# Designing an antibody Fv against Shewanella CutA

This site on CutA, a divalent-cation tolerance protein from Shewanella, posed a mixed chemical problem. A binder had to accommodate a helix rich in glutamates and, beside it, a loop presenting proline and tyrosine rings among exposed backbone groups.

Target sequence: MQNKLLLVITTLPSKESATELAKELIEKKLAACIQISAPVCSIYLWQDKVCEEQEYQLQIKCTQACYSVLEQTISQRHPYQVPEIIAIAINDGLPEYINWVNEVTST

Starting Fv: VH: EVQLVESGGGLVQPGGSLRLSCAASGFNPRGNSYHWVRQAPGKGLEWVASIRIFNGETYYADSVKGRFTISADTSKNTAYLQMNSLRAEDTAVYYCARISLDYGNYFAYWGQGTLVTVSS VL: DIQMTQSPSSLSASVGDRVTITCRASQSISSYLAWYQQKPGKAPKLLIYSASSLQSGVPSRFSGSRSGTDFTLTISSLQPEDFATYYCQQNYDFPYTFGQGTKVEIK

Modelled complex:
Amino acid sequence: MQNKLLLVITTLPSKESATELAKELIEKKLAACIQISAPVCSIYLWQDKVCEEQEYQLQIKCTQACYSVLEQTISQRHPYQVPEIIAIAINDGLPEYINWVNEVTST
Amino acid sequence: EVQLVESGGGLVQPGGSLRLSCAASGFNPRGNSYHWVRQAPGKGLEWVASIRIFNGETYYADSVKGRFTISADTSKNTAYLQMNSLRAEDTAVYYCARISLDYGNYFAYWGQGTLVTVSS
Amino acid sequence: DIQMTQSPSSLSASVGDRVTITCRASQSISSYLAWYQQKPGKAPKLLIYSASSLQSGVPSRFSGSRSGTDFTLTISSLQPEDFATYYCQQNYDFPYTFGQGTKVEIK
Repeated sequence: MQNKLLLVITTLPSKESATELAKELIEKKLAACIQISAPVCSIYLWQDKVCEEQEYQLQIKCTQACYSVLEQTISQRHPYQVPEIIAIAINDGLPEYINWVNEVTST
Repeated sequence: EVQLVESGGGLVQPGGSLRLSCAASGFNPRGNSYHWVRQAPGKGLEWVASIRIFNGETYYADSVKGRFTISADTSKNTAYLQMNSLRAEDTAVYYCARISLDYGNYFAYWGQGTLVTVSS
Repeated sequence: DIQMTQSPSSLSASVGDRVTITCRASQSISSYLAWYQQKPGKAPKLLIYSASSLQSGVPSRFSGSRSGTDFTLTISSLQPEDFATYYCQQNYDFPYTFGQGTKVEIK
């Protein structure tokens, strides 16, 4: 069974906290590459109110093997009570990129 | 307006117990944690305990582990610190602290503090 | 546990002086460092988060920097209201730890 690649998405309220978390995840070899979005407008229902907030999305490339520790680390740092942490399976990719992601992340 | 108000401090004998409360108001309901930080008279700051609201995970300084219990009641926007088997070295001003969602896990908000004195 | 060694323990300075306070972590903490100001009888006030980012409302004469595990708080031109005790704090791992504090006194 090959190491499945994942795209993990989480959102943070500031670029500074997003950058801080991204650097930690890379330094710990839990992710190979992380993009931090331009500000996005998040619209959601919380405690029966429609909320509108500016946030920053992290797009995290990692492996299934890292996911459990990655999720725990994100949860530890995340300022929200119920943080967005979701994973999308990557079905296909450039073989050299896939190999690189496996090479630079922990097992 | 964001506020943290500690209460429950006082004079207690060694081996005694005390329960501190931290009433929070004006915080973003997405906020995830409460923290207790203490300061002995004339001394520096010492982190004591933290709780994550969403899963109830708790963390303690070694100096209080097994004697103190942090808890939260989300329906009352209140955190508690149950302090058992108190010692003279637990004498301090106890602050409740919370983070701002904008800054990450940094104590942007502090209460006024409540004094706990452990003395015979 | 991560030790935060802060120096000096106290200093005397005049209004207008440049003041530098250092804090060394016993291991890597990435950028997970804060600086607090505390005046007698008051709760601490957050000045700097994520090693170098100013909290809203903090004067620009305050700055923070990182070099490896060494962190510096600088006040470029000391003002009368800056006479206080300053603490660094890491929030990289539990237990969170503070430096011992630096008391800045009027000369």

All structures and binding effects here were computed, so they are plausible guesses rather than measurements. Numbering runs sequentially along each chain; binder residues are marked heavy or light, and unmarked residues belong to CutA. Each variant was built on the baseline, the best design up to that point.

## 1. CDR-H1 and H2

With heavy G31→W/F54→T, predicted binding went down. In the starting design, the heavy G31 backbone hydrogen-bonded to Q81 and heavy F54 lay against the same residue. The variant could not be placed reliably, so crowding by tryptophan and loss of the phenyl surface both remained possible causes.

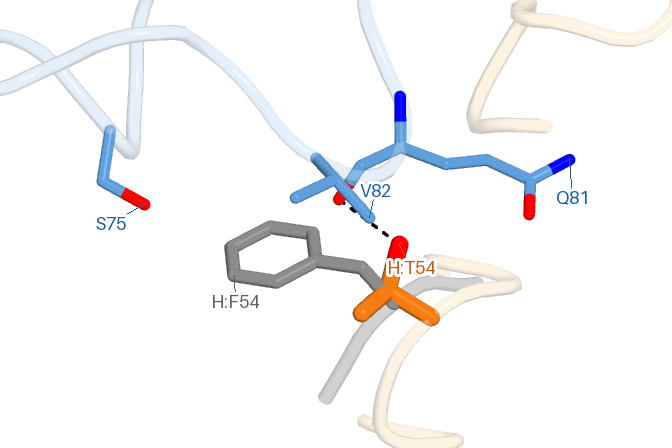
Heavy F54→T near S75, Q81 and V82, with the old side chain gray, the new one orange and target residues blue. Dashes in these pictures mark polar contacts in a single prediction; the description keeps to bonds found in a majority of the models.

## 2. CDR-H1 and L3

The predicted binding change for heavy N32→S/light Y92→F was a decrease. Heavy N32 had made a backbone hydrogen bond with P79 and rested on Y80 and Q81; light Y92 had touched K28 and bonded to R77 through its backbone. Both substitutions trimmed polar side chains, but the uncertain pose left the cause open.

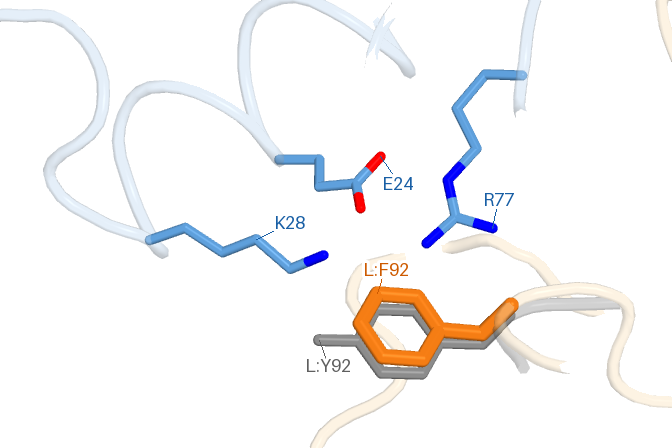
Light Y92→F near E24, K28 and R77.

## 3. CDR-H2 and L1

The modelled interface after heavy F54→L/light S31→N was about as stable as before, and the baseline stood. Leucine kept the Q81 contact and added a backbone hydrogen bond, suggesting that an aromatic ring was dispensable there. Light residue 31 remained peripheral, brushing E20 and now K23.

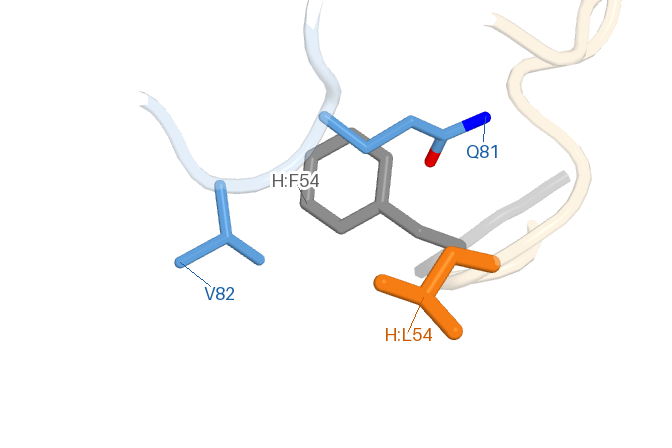
Heavy F54→L near Q81 and V82, with the old binder laid onto the new pose.

## 4. CDR-H3

With heavy L101→M/Y106→T, expected binding fell. Heavy L101 had nestled against P13, P79 and Y80, while heavy Y106 hydrogen-bonded to E20. Threonine may have been too short to reach that carboxylate, although no dependable pose emerged to show it.

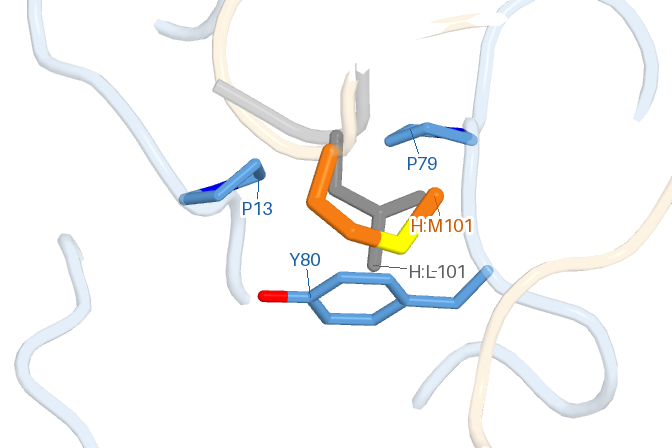
Heavy L101→M near P13, P79 and Y80.

## 5. CDR-H1 and L1

For heavy R30→P/light Y32→S, the computed change was weaker binding. Heavy R30 had lain against Y44, W46 and Y80, paired with E55, and hydrogen-bonded to Y44 and the Q81 backbone. Light Y32 had covered E20, E24 and R77. The new pose was unresolved, but both replacements offered much less surface, and proline lacks both the charge and a backbone NH.

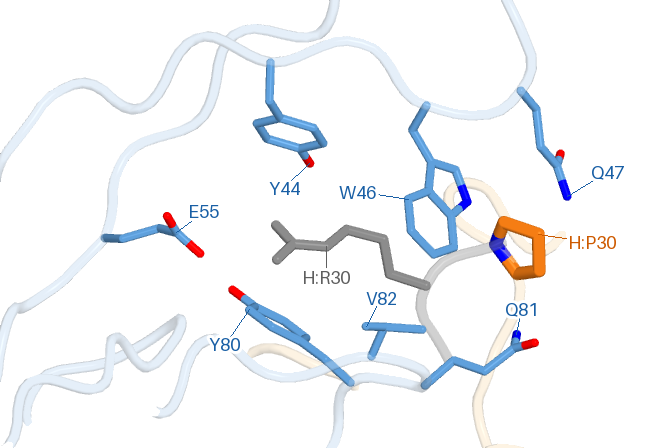
Heavy R30→P near Y44, W46, E55, Y80 and Q81, with the variant laid onto the earlier pose.

## 6. CDR-H1 and H2

The predicted interface after heavy G31→V/I53→L was more stable, and this became the baseline. Heavy V31 kept the backbone bond to Q81, heavy L53 still touched Q81, and heavy R52 gained a hydrogen bond to the S75 backbone. With the substituted residues' contacts unchanged, the benefit may have come from subtly reshaped loops.

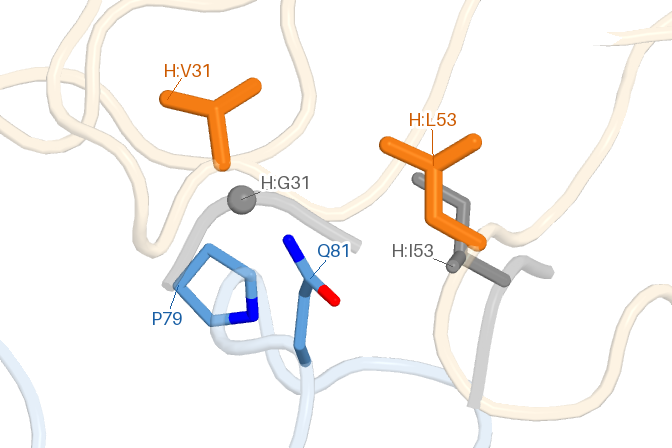
Heavy G31→V/I53→L near P79 and Q81.

## 7. CDR-H3 and L1

With heavy D102→G/light Y32→F, predicted binding stayed put, as did the baseline. Glycine lost the backbone bond to S14; phenylalanine lost the E24 hydrogen bond and E20 contact but still lay against E24 and R77. Other contacts shifted, and new ones from heavy I99 to P79 and heavy Y103 to S17 and E20 perhaps compensated.

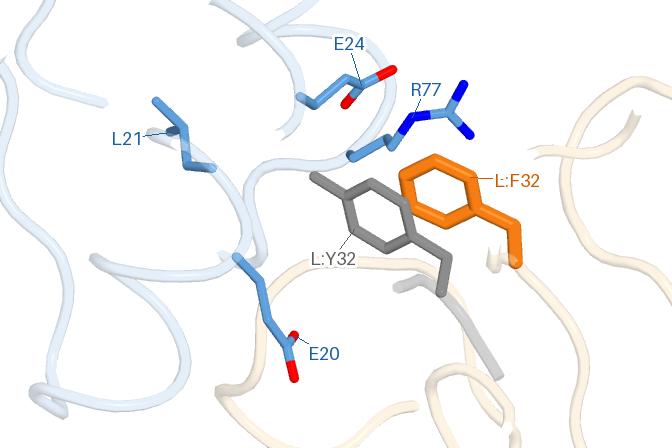
Light Y32→F near E20, L21, E24 and R77.

## 8. CDR-H3 and the light framework

The predicted change for heavy D102→Y/light Y49→D was a large decrease in binding, with no trustworthy pose. Heavy D102 had bonded to S14 through its backbone, and light Y49 had rested on E16. Aspartate could have repelled E16, or the new tyrosine could have crowded the S14 loop.

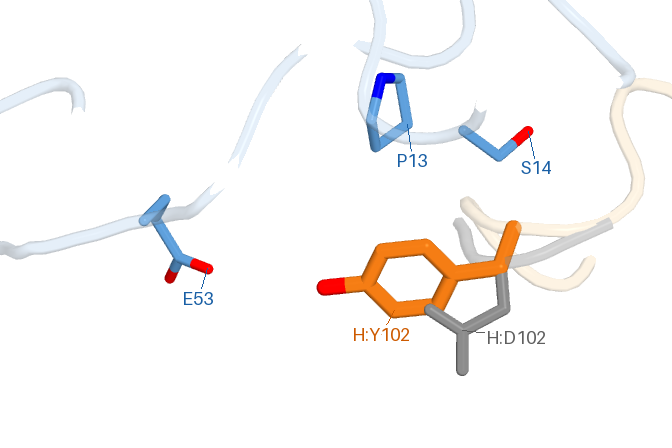
Heavy D102→Y near P13, S14 and E53.

## 9. CDR-H1

The modelled interface after heavy R30→S/N32→E was less stable. Serine gave up arginine's aromatic contacts, hydrogen bonds and salt bridges to E53 and E55, merely grazing P79. Glutamate kept only the Q81 contact. Heavy P29 and R52 also lost hydrogen bonds, suggesting a wider loosening around this loop.

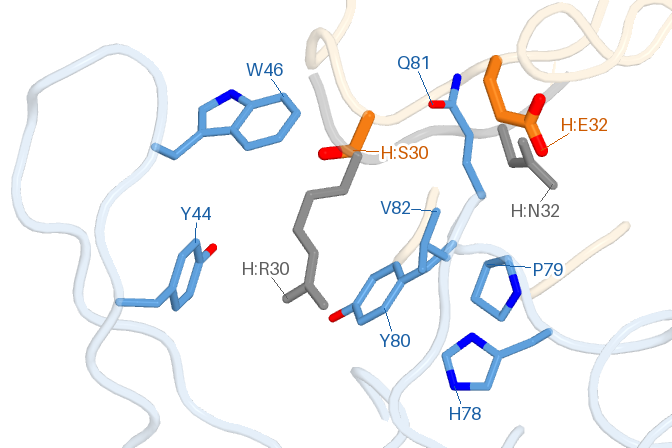
Heavy R30→S/N32→E near Y44, W46, P79, Y80 and Q81.

## 10. CDR-H3 and L1

With heavy Y106→R/light S30→F, predicted binding went up, giving a new baseline. Arginine replaced a neutral hydrogen bond to E20 with a salt bridge. Phenylalanine gave up serine's bond to E27 but spread across E24, E27 and K28, whose methylene groups can support a ring. Light S31 gained a bond to E20, while light R66 lost its salt bridge to E27. Either substitution could have supplied the gain.

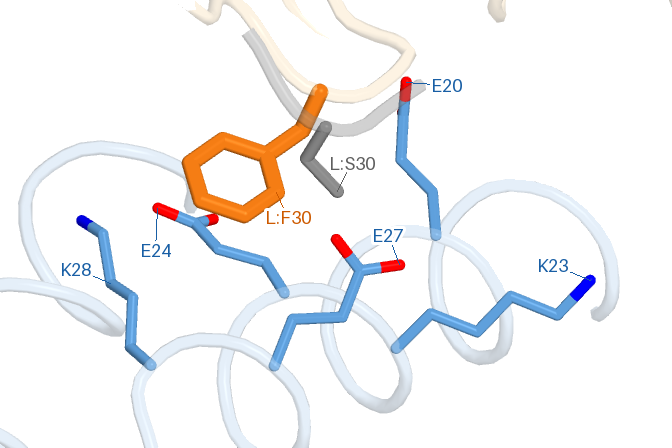
Light S30→F near E20, K23, E24, E27 and K28.

## 11. CDR-H3

For heavy L101→F/N105→Y, the computed change was a steep drop in binding. Heavy L101 had fitted against P13, P79 and Y80, and heavy N105 had hydrogen-bonded to the Q76 backbone. Two rigid rings may have overfilled this space, though the variant's placement was too uncertain to tell.

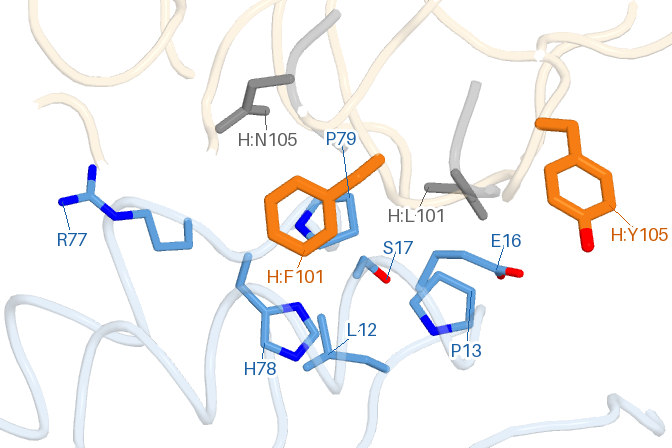
Heavy L101→F/N105→Y near P13, S17, R77 and P79, with the variant laid onto the earlier pose.

## 12. CDR-H1 and H3

The predicted interface after heavy N28→H/L101→K was far more stable, and the variant became the baseline. Heavy N28 had only skimmed E53; histidine, a ring able to donate and accept hydrogen bonds, lay against and bonded to both E53 and Y80. Lysine kept the P13 and Y80 contacts, presumably through its hydrocarbon stem, but lost P79. Heavy R30 exchanged its bonds to Y44 and E55 for ones to the Q81 and V82 backbone.

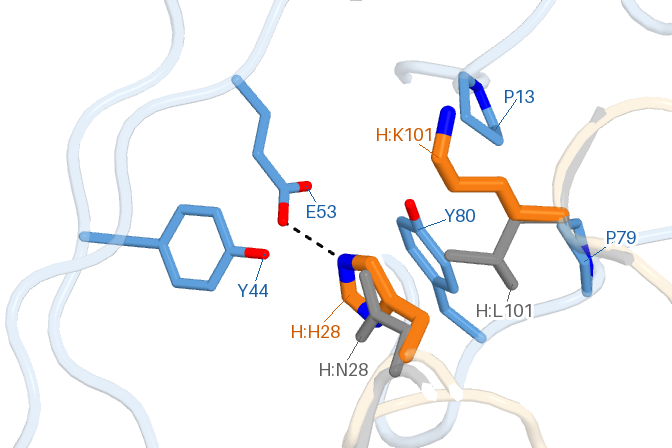
Heavy N28→H/L101→K near P13, Y44, E53, P79 and Y80.

## 13. CDR-H2 and H3

With heavy E57→D/F107→L, expected binding held level and the baseline was kept. Neither position touched CutA consistently before or after, which probably explained the tolerance. Heavy F54 picked up a P83 contact without evident benefit.

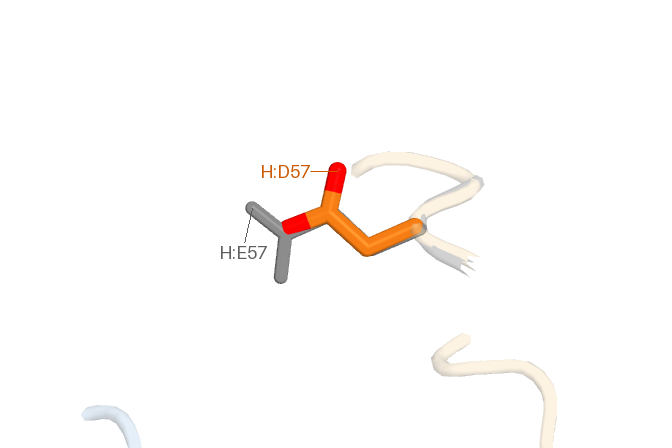
Heavy E57→D, with no target residue close enough to draw.

## 14. CDR-H1

The predicted change for heavy N32→G/S33→A was a large loss of binding. Glycine retained the backbone bond to P79 but lost the Y80 and Q81 contacts, while heavy residue 33 stayed off the interface. Heavy H28, R30 and V31 each lost a hydrogen bond, suggesting that the replaced side chains had helped organize the loop.

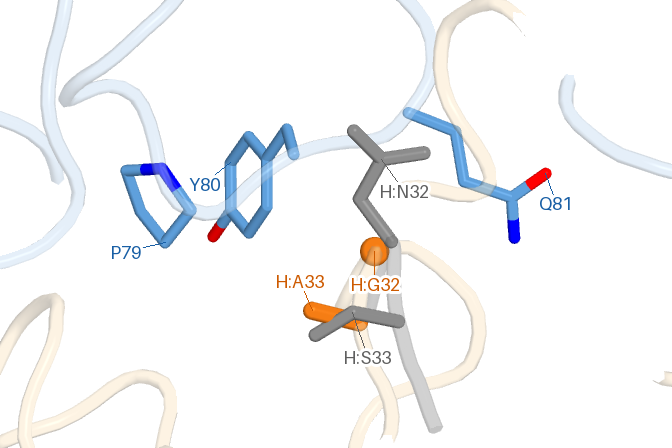
Heavy N32→G/S33→A near P79, Y80 and Q81.

## 15. CDR-H3

The modelled interface after heavy K101→L/D102→E was less stable. Leucine regained P79 and glutamate kept the backbone bond to S14, yet heavy H28 parted from Y80 and heavy R30 lost a bond to Q81. This hinted that CDR-H3 influenced how CDR-H1 sat, so histidine alone could not be credited for variant 12.

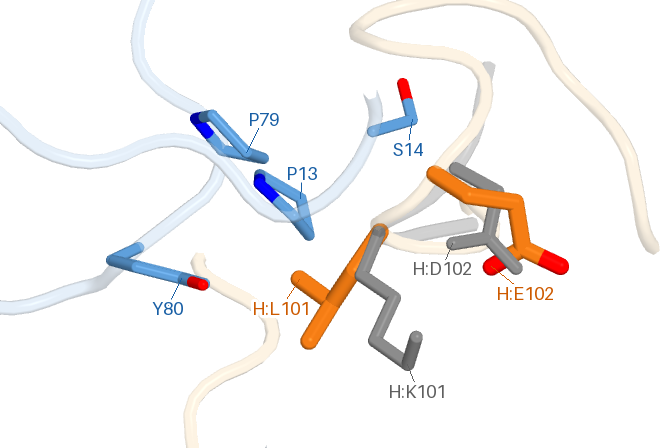
Heavy K101→L/D102→E near P13, S14, P79 and Y80.

## The resulting design

Variant 12 was the best overall, with a confidently modelled interface and far stronger predicted binding than the start. It carried heavy N28→H/G31→V/I53→L/L101→K/Y106→R and light S30→F.

Final Fv: VH: EVQLVESGGGLVQPGGSLRLSCAASGFHPRVNSYHWVRQAPGKGLEWVASIRLFNGETYYADSVKGRFTISADTSKNTAYLQMNSLRAEDTAVYYCARISKDYGNRFAYWGQGTLVTVSS VL: DIQMTQSPSSLSASVGDRVTITCRASQSIFSYLAWYQQKPGKAPKLLIYSASSLQSGVPSRFSGSRSGTDFTLTISSLQPEDFATYYCQQNYDFPYTFGQGTKVEIK

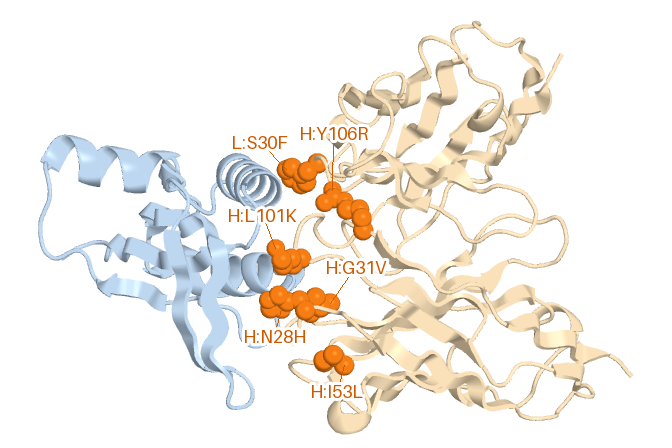
The final complex, with CutA pale blue, the binder pale orange and side chains that differ from the start as orange spheres.

## What the predictions favored

Substitutions came in pairs, so these preferences are inferences. Around P79–V82, the predictions favored a CDR-H1 rich in backbone hydrogen bonds, with a polar ring at heavy 28, arginine at heavy 30, valine at heavy 31 and asparagine at heavy 32. Q81 suited hydrophobic neighbors at heavy 53 and 54, and P13 and Y80 suited lysine at heavy 101 alongside heavy H28.

On the acidic helix, they favored a positive charge at heavy 106 facing E20, and aromatic rings at light 30 and 32 covering E24 and its neighbors. Changes to avoid, each seen only with a partner substitution, included replacing heavy R30 or N32, putting bulky rings at heavy 31, 101, 102 or 105, and placing an acid at light 49 beside E16.